The target is a UrcA family protein from an unclassified Phenylobacterium.

Target sequence (residues cited without a prefix): MRLAAALATGLMLSMFTAGSASAMEPVVAKLRAATEKKVKFVAAGTIFQSEGTQCVAAVPNYRTITLEACRQLSRRFGAIDSLGDARRSLSSEKLATCNGSRA

Starting antibody Fv (heavy chain H: and light chain L:, each numbered sequentially): VH: QVQLVQSGAEVKKPGSSVKVSCKASGGSIKNYGVSWVRQAPGQGLEYLGEVLPLIDLANYNKKFKGRVTITADKSTSTAYMELSSLRSEDTAVYYCARDPKPYSYDNPGIGYWGQGTMVTVSS VL: DVVMTQSPLSLPVTLGQPASISCRSSQSLDAGFGDNFLNWFQQRPGQSPRRLIYKASNRDSGVPDRFSGSGSGTDFTLKISRVEAEDVGVYYCMQILHVPKTFGQGTKLEIK

Folding the sequences together gives this model.
């Protein structure tokens, strides 16, 4: 594998799992409607990179999987089908609330 | 173990600016949230904002309407808070504070405090 | 902004007696998984604040076990089971979930 690709990509994220509290999984929001181009967006004090039907927070924090993040994402990108990582995601009740706050 | 050492007291005139520094020793700031909090004499704590140096993001209390700028110099492990267009009601002790863990779900929020910097605004 | 309301604002207590401080949030502090992002701080006279409790109920390192935190959603409580002379100071709740983070007004604990 080329070092340049591994430095910033999934390999680098995986390779750093030995650090305490720094073993972060990306948080993914799945969009119902695809975005036409790559967009950076700040939601609930964290950064998502949005492209196609996904918004990805590569450096998540404790506010990344929240109703507030979902509300801000849904206002920008339309209905949110899911928001979470491999271990937890926003409940269906909170997703309904998130998507219902749009006009 | 981490110690946050702030710059010294300042006396300022209304309309001027102040920039307070906060240097971490025995640790770093680049992977941590660093917050600024103030306390007017005899009053409660008031949150000004934070910087998240790793993702190059600052979040502010809107009450200050762009008068506050919070930055970090990762190479010197120093955070800065600049408050412009000073008024007499900005007289306060200004604290910096670092989160105890990098972006932690399990141990979130402010954990280490600086000693405070008194800023007095008077004509 | 999320408003944090503390009660009472002044709390005179007899040494050895319990004390209780209420904190109410204008929005839920549950991140979505049952954890509540509410911290408690103590400020002794002339000192920087010190964290006592994080995530509503977890005592910070070195904090005596007479301090306990409880609550969820919008209603939270800090309790001191037996007030000691060293507990004099101002106590603040702080929500850390919503941007910007916000403090309550403070509760001044005094010995009668």
């Amino acid at each position: 594998m080329r070092l340049a690709a591994a430095l910033a990509t999934g390999l680098m994220l995986s390779m750093f799992t030995a650090g305490s509290a720094s073993a972060m999984e990306p948080v993914v929001a799945k969009l119902r409607a695809a975005t036409e181009k790559k967009v950076k967006f700040v939601a609930a004090g964290t950064i998502f990179q949005s492209e196609g039907t996904q918004c990805v927070a590569a450096v998540p924090n404790y506010r990344t999987i929240t109703l507030e993040a979902c509300r801000q994402l849904s206002r920008r990108f339309g209905a949110i089908d899911s928001l979470g990582d491999a271990r937890r995601s926003l409940s269906s009740e909170k997703l309904a609330t998130c998507n219902g706050s749009r006009a | 173990q981490v110690q946050l050492v702030q710059s010294g007291a300042e006396v300022k005139k209304p309309g001027s600016s102040v920039k307070v520094s906060c240097k971490a020793s025995g640790g770093s700031i680049k992977n941590y949230g660093v917050s600024w909090v103030r306390q007017a004499p005899g009053q409660g704590l008031e949150y000004l904002g934070e910087v998240l140096p790793l993702i190059d993001l600052a979040n502010y209390n809107k009450k200050f309407k762009g008068r506050v700028t919070i930055t970090a110099d990762k190479s010197t492990s120093t955070a800065y808070m600049e408050l412009s267009s000073l008024r007499s009601e900005d007289t306060a002790v200004y604290y910096c504070a670092r989160d105890p863990k990098p972006y932690s779900y399990d141990n979130p929020g402010i954990g280490y405090w600086g000693q405070g910097t008194m800023v007095t605004v008077s004509s | 902004d999320v408003v944090m309301t503390q009660s009472p604002l002044s709390l005179p207590v007899t040494l050895g007696q319990p004390a209780s401080i209420s904190c109410r949030s204008s929005q839920s502090l549950d991140a979505g998984f049952g954890d509540n992002f509410l911290n408690w701080f103590q400020q002794r006279p002339g000192q920087s604040p010190r964290r006592l409790i994080y995530k509503a109920s977890n005592r910070d390192s070195g904090v005596p076990d007479r301090f306990s935190g409880s609550g969820s959603g919008t209603d939270f409580t800090l309790k001191i089971s037996r007030v000691e002379a060293e507990d004099v100071g101002v106590y603040y709740c702080m929500q850390i979930l919503h941007v910007p983070k916000t403090f309550g007004q403070g509760t001044k604990l005094e010995i009668k």

All structures and binding effects here are computed estimates, which only experiments could confirm.

## Design 1: H:Pro102Phe

H:Pro102 lies in CDR-H3, the third binding loop of the heavy chain, and makes no steady contact with the target. Per the model, H:Pro102Phe probably impairs recognition of the target.

The new ring rests against Val59, but H:Ile55 loses its contact with that residue, and L:Val99 loses Arg63. The added contact appears to come at the expense of existing ones. The starting Fv remains the template, the best design so far and the basis for the next change.

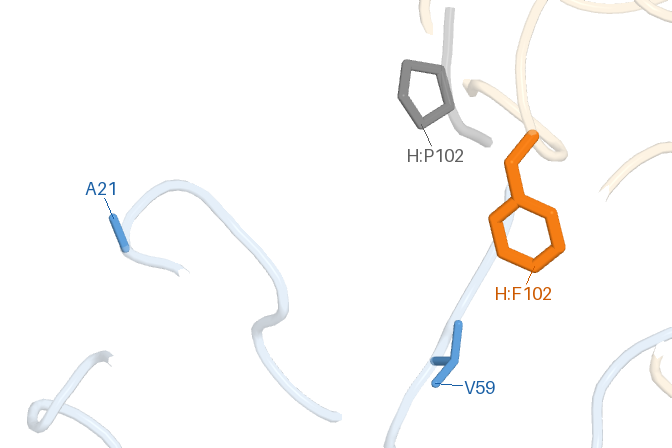
H:Pro102Phe is shown with the old side chain in gray, the new one in orange, and target residues Ala21 and Val59 in blue. Dashes in these pictures mark polar contacts in a single prediction; some don't hold up in repeat predictions, and the text doesn't count them.

## Design 2: L:Phe33Ser

In CDR-L1, L:Phe33 lies against Ile65, Arg88 and Ser89. Introduce L:Phe33Ser and what you get is a steep decline in predicted binding.

The model can no longer place the antibody on the target with confidence. Serine is probably too small and polar to replace a ring that spans two target loops. The phenylalanine stays.

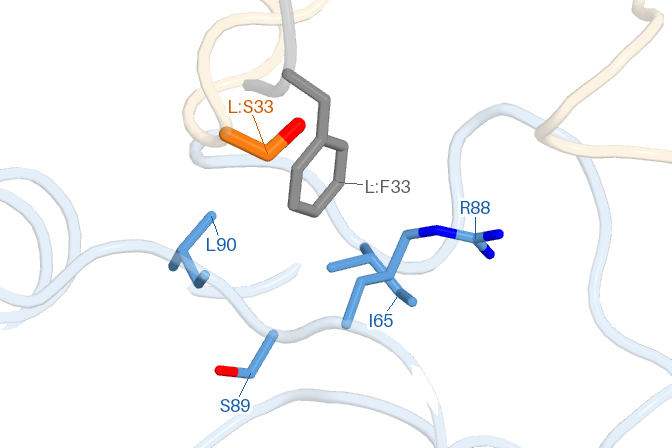
L:Phe33Ser is shown with target residues Ile65, Arg88, Ser89 and Leu90.

## Design 3: L:Val99Asn

L:Val99, in CDR-L3, sits against Arg63. If you make L:Val99Asn in this binder, predicted binding to the target goes up.

The asparagine only grazes Arg63, so the contacts do not explain the gain. One possibility is that a polar amide suits the surroundings of a charged arginine better than valine does. This design becomes the template.

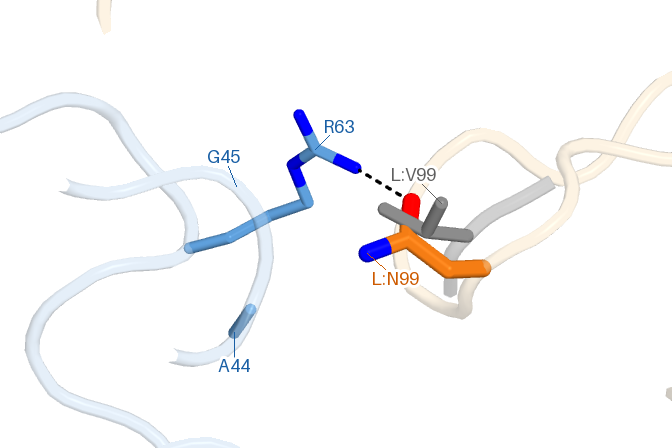
L:Val99Asn is shown with target residues Ala44, Gly45 and Arg63.

## Design 4: H:Leu54Lys

In the new template, H:Leu54 of CDR-H2 makes only glancing contact with Val59. Per the model, H:Leu54Lys probably enhances recognition of the target.

The lysine settles against Val59, and elsewhere H:Tyr105 gains contact with Met24. Lysine carries its charge at the end of a long hydrocarbon stem, which may let it cover the valine while its tip stays in water. The change joins L:Val99Asn in the template.

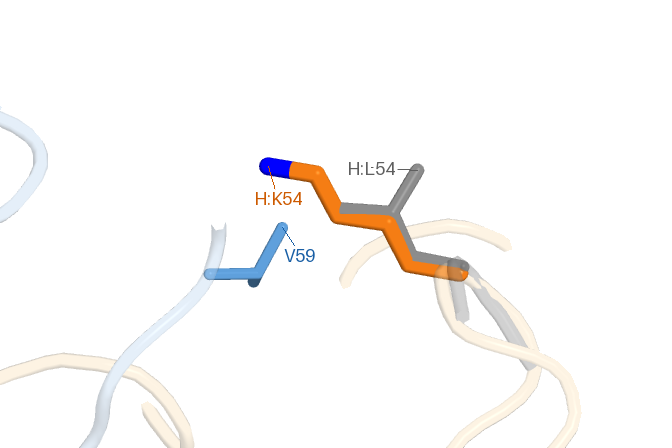
H:Leu54Lys is shown beside target residue Val59.

## Design 5: L:Ile96Gly and L:Lys101Tyr

Both positions belong to CDR-L3. L:Ile96 rests against Tyr62 and forms a backbone hydrogen bond with it, while L:Lys101 lies near the similarly charged Arg63. Introduce L:Ile96Gly with L:Lys101Tyr and what you get is a large decline in computed binding.

No reliable complex emerges. Glycine removes a packing side chain and may loosen the loop, and tyrosine adds bulk, but this design cannot separate their effects. Neither change is kept.

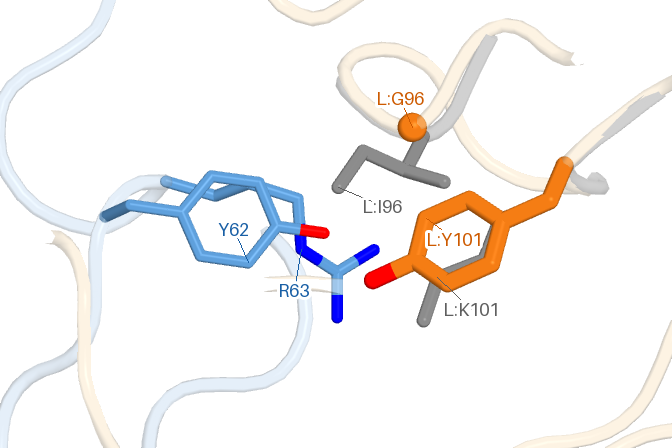
L:Ile96Gly and L:Lys101Tyr are laid onto the template's pose, near target residues Tyr62 and Arg63.

## Design 6: L:Lys101Gln

Here L:Lys101 changes alone, giving up its positive charge near Arg63. If you make L:Lys101Gln, modelled binding goes down sharply.

The antibody's placement becomes uncertain. Any relief from charge repulsion seems to be outweighed by some other role of the lysine, perhaps in supporting the loop, although the contacts do not reveal one. The template keeps its lysine.

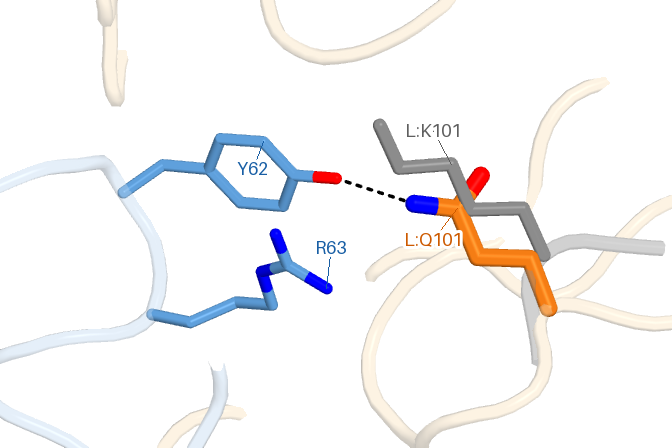
L:Lys101Gln is shown with target residues Tyr62 and Arg63.

## Design 7: H:Ile55Phe and L:Phe33His

H:Ile55 of CDR-H2 covers the hydrophobic pair Ile47 and Val59, and L:Phe33 meets Ile65, Arg88 and Ser89. Per the model, combining H:Ile55Phe with L:Phe33His probably impairs recognition severely.

There is no trustworthy structure from which to read new contacts. Phenylalanine may crowd the first site, and histidine may be too polar for the second, as serine may be in Design 2. Either could account for the loss, and both are dropped.

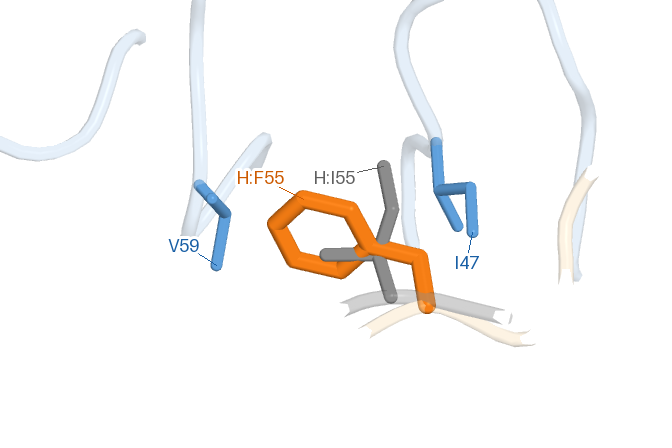
H:Ile55Phe is laid onto the template's pose, beside target residues Ile47 and Val59.

## Design 8: L:Pro100Ile

L:Pro100 sits in CDR-L3 without any lasting contact with the target. Introduce L:Pro100Ile and the result is a large decline in predicted binding.

The model finds no convincing way to dock this variant. Proline restricts the backbone, so it may hold the loop in the shape that presents its neighbors to Tyr62 and Arg63. The template is unchanged.

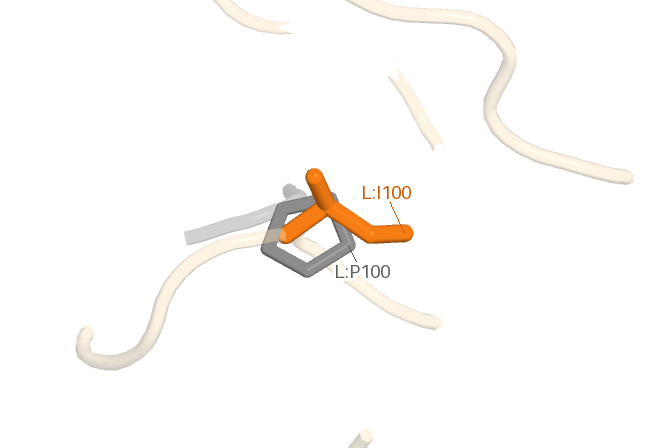
L:Pro100Ile is shown with no target residue close enough to draw.

## Design 9: L:Ile96Leu

L:Ile96, which contacts Tyr62, is now exchanged for its isomer. If you make L:Ile96Leu, computed binding falls steeply.

The bound arrangement is no longer well defined. Leucine matches isoleucine in size and is similarly hydrophobic, but it branches one carbon farther from the backbone, which suggests that exact shape matters here. The isoleucine stays.

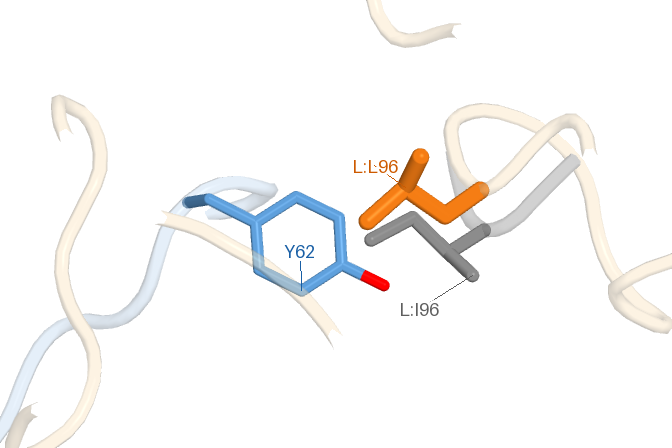
L:Ile96Leu is shown beside target residue Tyr62.

## Design 10: H:Tyr103His and L:Asp35Thr

H:Tyr103 of CDR-H3 leans on Val59, whereas L:Asp35 of CDR-L1 has no steady partner on the target. Per the model, H:Tyr103His together with L:Asp35Thr probably weakens recognition greatly.

The complex cannot be modelled with confidence. The smaller, more polar histidine may cover Val59 poorly, but the threonine could also disturb the loop carrying L:Phe33. Neither change is carried forward.

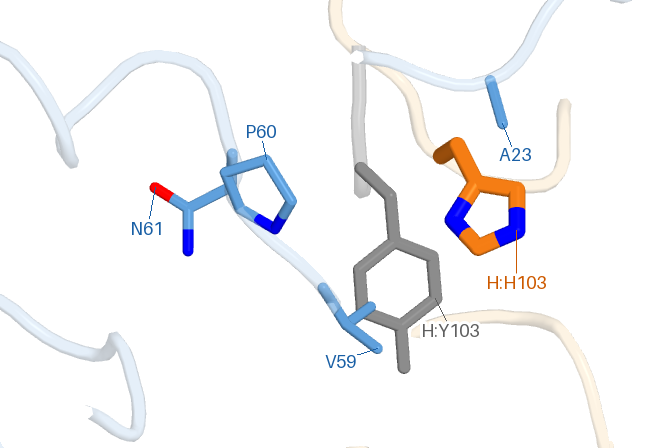
H:Tyr103His is laid onto the template's pose, with target residues Ala23, Val59, Pro60 and Asn61.

## Design 11: H:Pro102Leu

In the current template, H:Pro102 just brushes Asn61 and Tyr62. Introduce H:Pro102Leu and what you get is a decline in expected binding.

Leucine finds no steady contact. L:Asn99 gains a hydrogen bond to Arg63, but H:Tyr105 loses Met24. As with phenylalanine in Design 1, contacts shift elsewhere, suggesting that the proline helps set the shape of CDR-H3. The template keeps it.

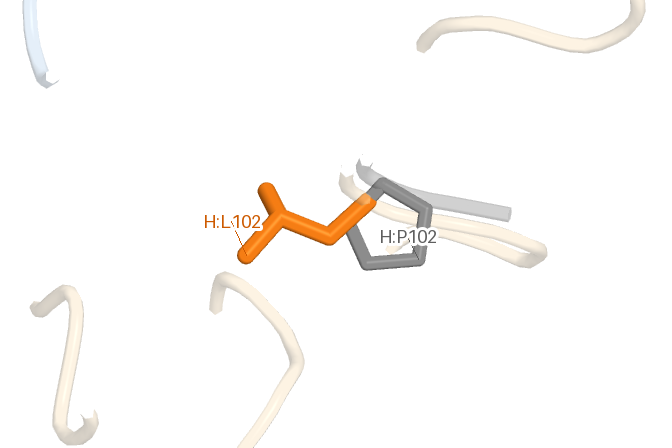
H:Pro102Leu is shown with no target residue within drawing range.

## Design 12: H:Pro102Glu and H:Tyr105Phe

The same proline, at the edge of Asn61 and Tyr62, now changes along with H:Tyr105, a CDR-H3 residue that lies against Met24, Tyr62 and Arg88. If you make H:Pro102Glu and H:Tyr105Phe together, predicted binding goes far down.

Glutamate makes no lasting contact. Phenylalanine keeps Tyr62 and Arg88 but trades Met24 for Asn61, and H:Ile55 loses Val59. Since replacing the proline alone is already unfavorable, the loss cannot be pinned on the missing tyrosine hydroxyl. Both changes are set aside.

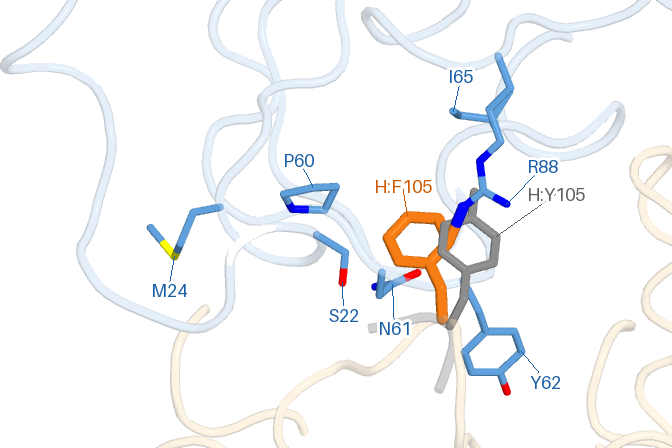
H:Tyr105Phe is shown among target residues including Met24, Asn61, Tyr62 and Arg88.

## Design 13: L:Ile96Glu

This change puts an acidic side chain where L:Ile96 meets Tyr62. Per the model, L:Ile96Glu probably does severe harm to recognition of the target.

No dependable binding mode is found. A carboxylate is costly to remove from water, and glutamate lacks the branched shape that this site appears to need. The template stands.

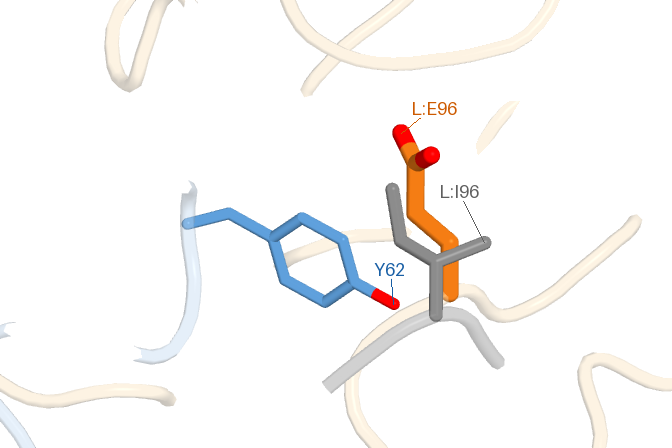
L:Ile96Glu is shown beside target residue Tyr62.

## Design 14: H:Pro102Asn

A small polar residue now replaces H:Pro102, which lightly touches Asn61 and Tyr62. Introduce H:Pro102Asn and you get a sharp decline in modelled binding.

The antibody has no well-supported position on the target. Aromatic, aliphatic and polar replacements all fare worse than proline, pointing to its backbone constraint as the likely common factor. The proline is retained.

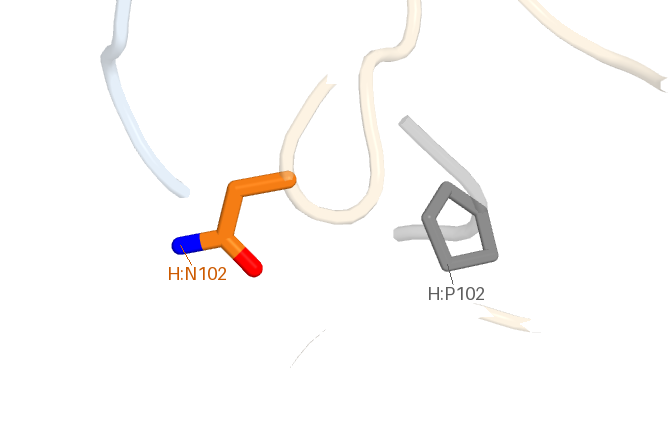
H:Pro102Asn is laid onto the template's pose, with no target residue near enough to draw.

## Design 15: L:Ile96Val

Valine keeps the branching of L:Ile96 next to Tyr62 but is shorter by one carbon. If you make L:Ile96Val, predicted binding drops by a wide margin.

Again the model cannot settle on a complex. Taken with the leucine result, this suggests that the position needs both the reach and the branching of isoleucine. The change is not kept.

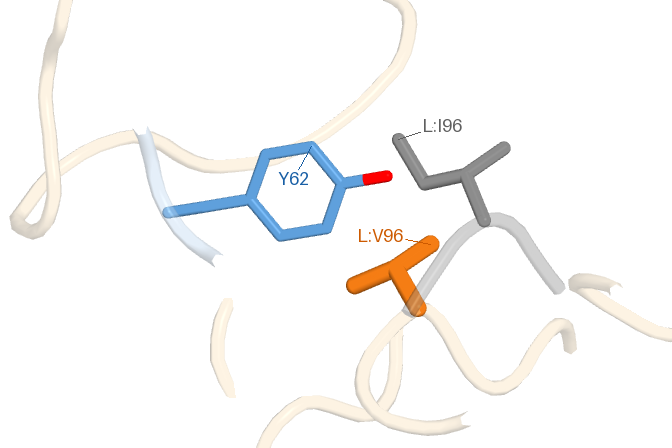
L:Ile96Val is shown beside target residue Tyr62.

## Design 16: H:Lys101Asn and L:His98Asn

Neither H:Lys101 in CDR-H3 nor L:His98 in CDR-L3 has a steady contact with the target. Per the model, H:Lys101Asn combined with L:His98Asn probably enhances recognition.

H:Asn101 also lacks a steady contact, and L:Asn98 only skims Arg63 and Glu68. The clearer differences lie elsewhere: backbone hydrogen bonds form between L:Leu97 and Arg63 and between L:Asn99 and Glu68, while the salt bridge from H:Glu50 to Arg63 is lost. CDR-L3 may seat better against this polar patch, though neither change can be credited alone. Both enter the template.

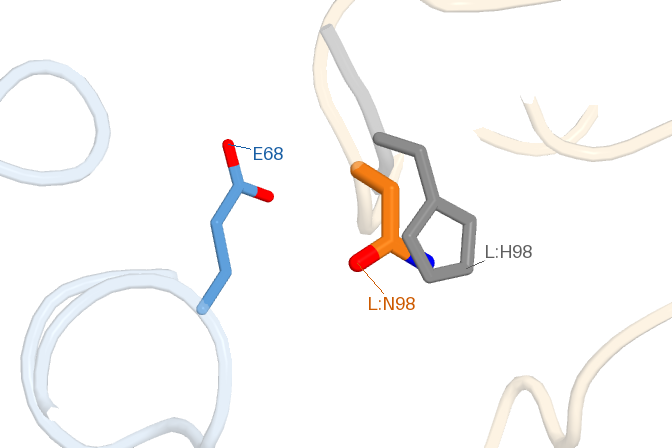
L:His98Asn is shown beside target residue Glu68.

## Design 17: H:Tyr105Glu

H:Tyr105 still lies against Met24, Tyr62 and Arg88. Introduce H:Tyr105Glu and what you get is a large decline in computed binding.

The glutamate forms a salt bridge with Arg88 but gives up the tyrosine's packing. An ion pair, which must compete with water, apparently cannot repay the loss of that broad aromatic surface. The tyrosine stays.

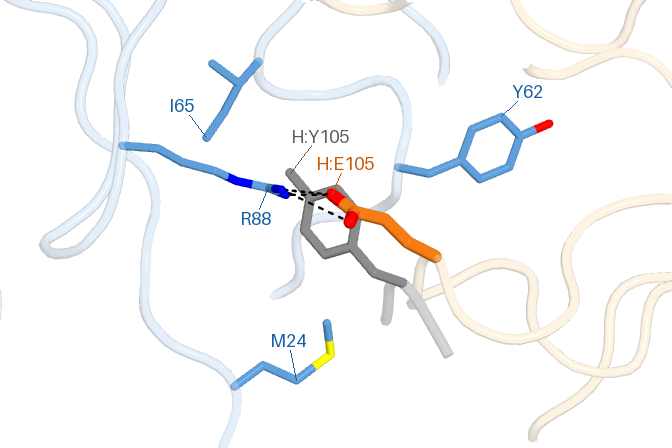
H:Tyr105Glu is shown with target residues Met24, Tyr62, Ile65 and Arg88.

## What the predictions favor

The best design overall is Design 16, which carries H:Leu54Lys, H:Lys101Asn, L:His98Asn and L:Val99Asn. Its predicted binding is far better than that of the starting Fv, and its interface is modelled with confidence.

Final sequence: VH: QVQLVQSGAEVKKPGSSVKVSCKASGGSIKNYGVSWVRQAPGQGLEYLGEVLPKIDLANYNKKFKGRVTITADKSTSTAYMELSSLRSEDTAVYYCARDPNPYSYDNPGIGYWGQGTMVTVSS VL: DVVMTQSPLSLPVTLGQPASISCRSSQSLDAGFGDNFLNWFQQRPGQSPRRLIYKASNRDSGVPDRFSGSGSGTDFTLKISRVEAEDVGVYYCMQILNNPKTFGQGTKLEIK

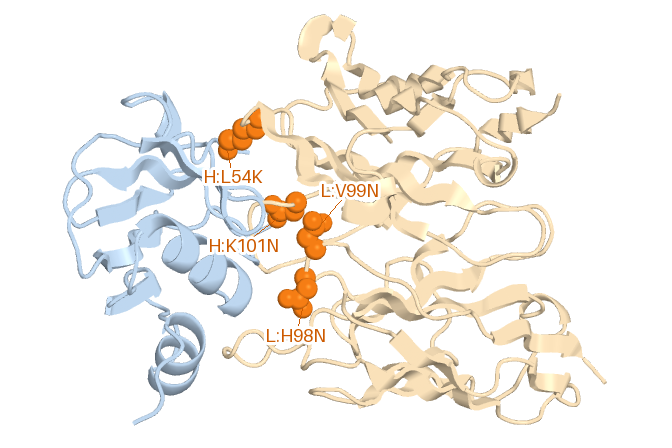
The final complex is shown with the target in pale blue, the binder in pale orange, and side chains that differ from the start as orange spheres.

The predictions favor aromatic and hydrophobic side chains around the target loop that holds Tyr62. That tyrosine is met by H:Tyr105, H:Pro108, L:Phe37 and L:Ile96, the last of which tolerates none of the replacements tried. H:Tyr105 also reaches Met24 and Arg88, and the ring of L:Phe33 spans Ile65, Arg88 and Ser89. Val59 is covered by H:Ile55, H:Tyr103 and the long side chain of H:Lys54, while H:Leu57 extends the interface to Val42 and Gly45.

Near Arg63 and Glu68, the model favors small, neutral polar residues, namely L:Asn99 and possibly L:Asn98. The hydrogen bonds here involve the backbone, as do those linking L:Asp30 and L:Ala31 to Lys94.

The predictions argue against exchanging the contact rings for small or charged side chains, even to gain a salt bridge, and against even conservative changes at L:Ile96. They also favor keeping H:Pro102, L:Pro100 and L:Lys101, which have little direct contact with the target but may hold the binding loops in shape.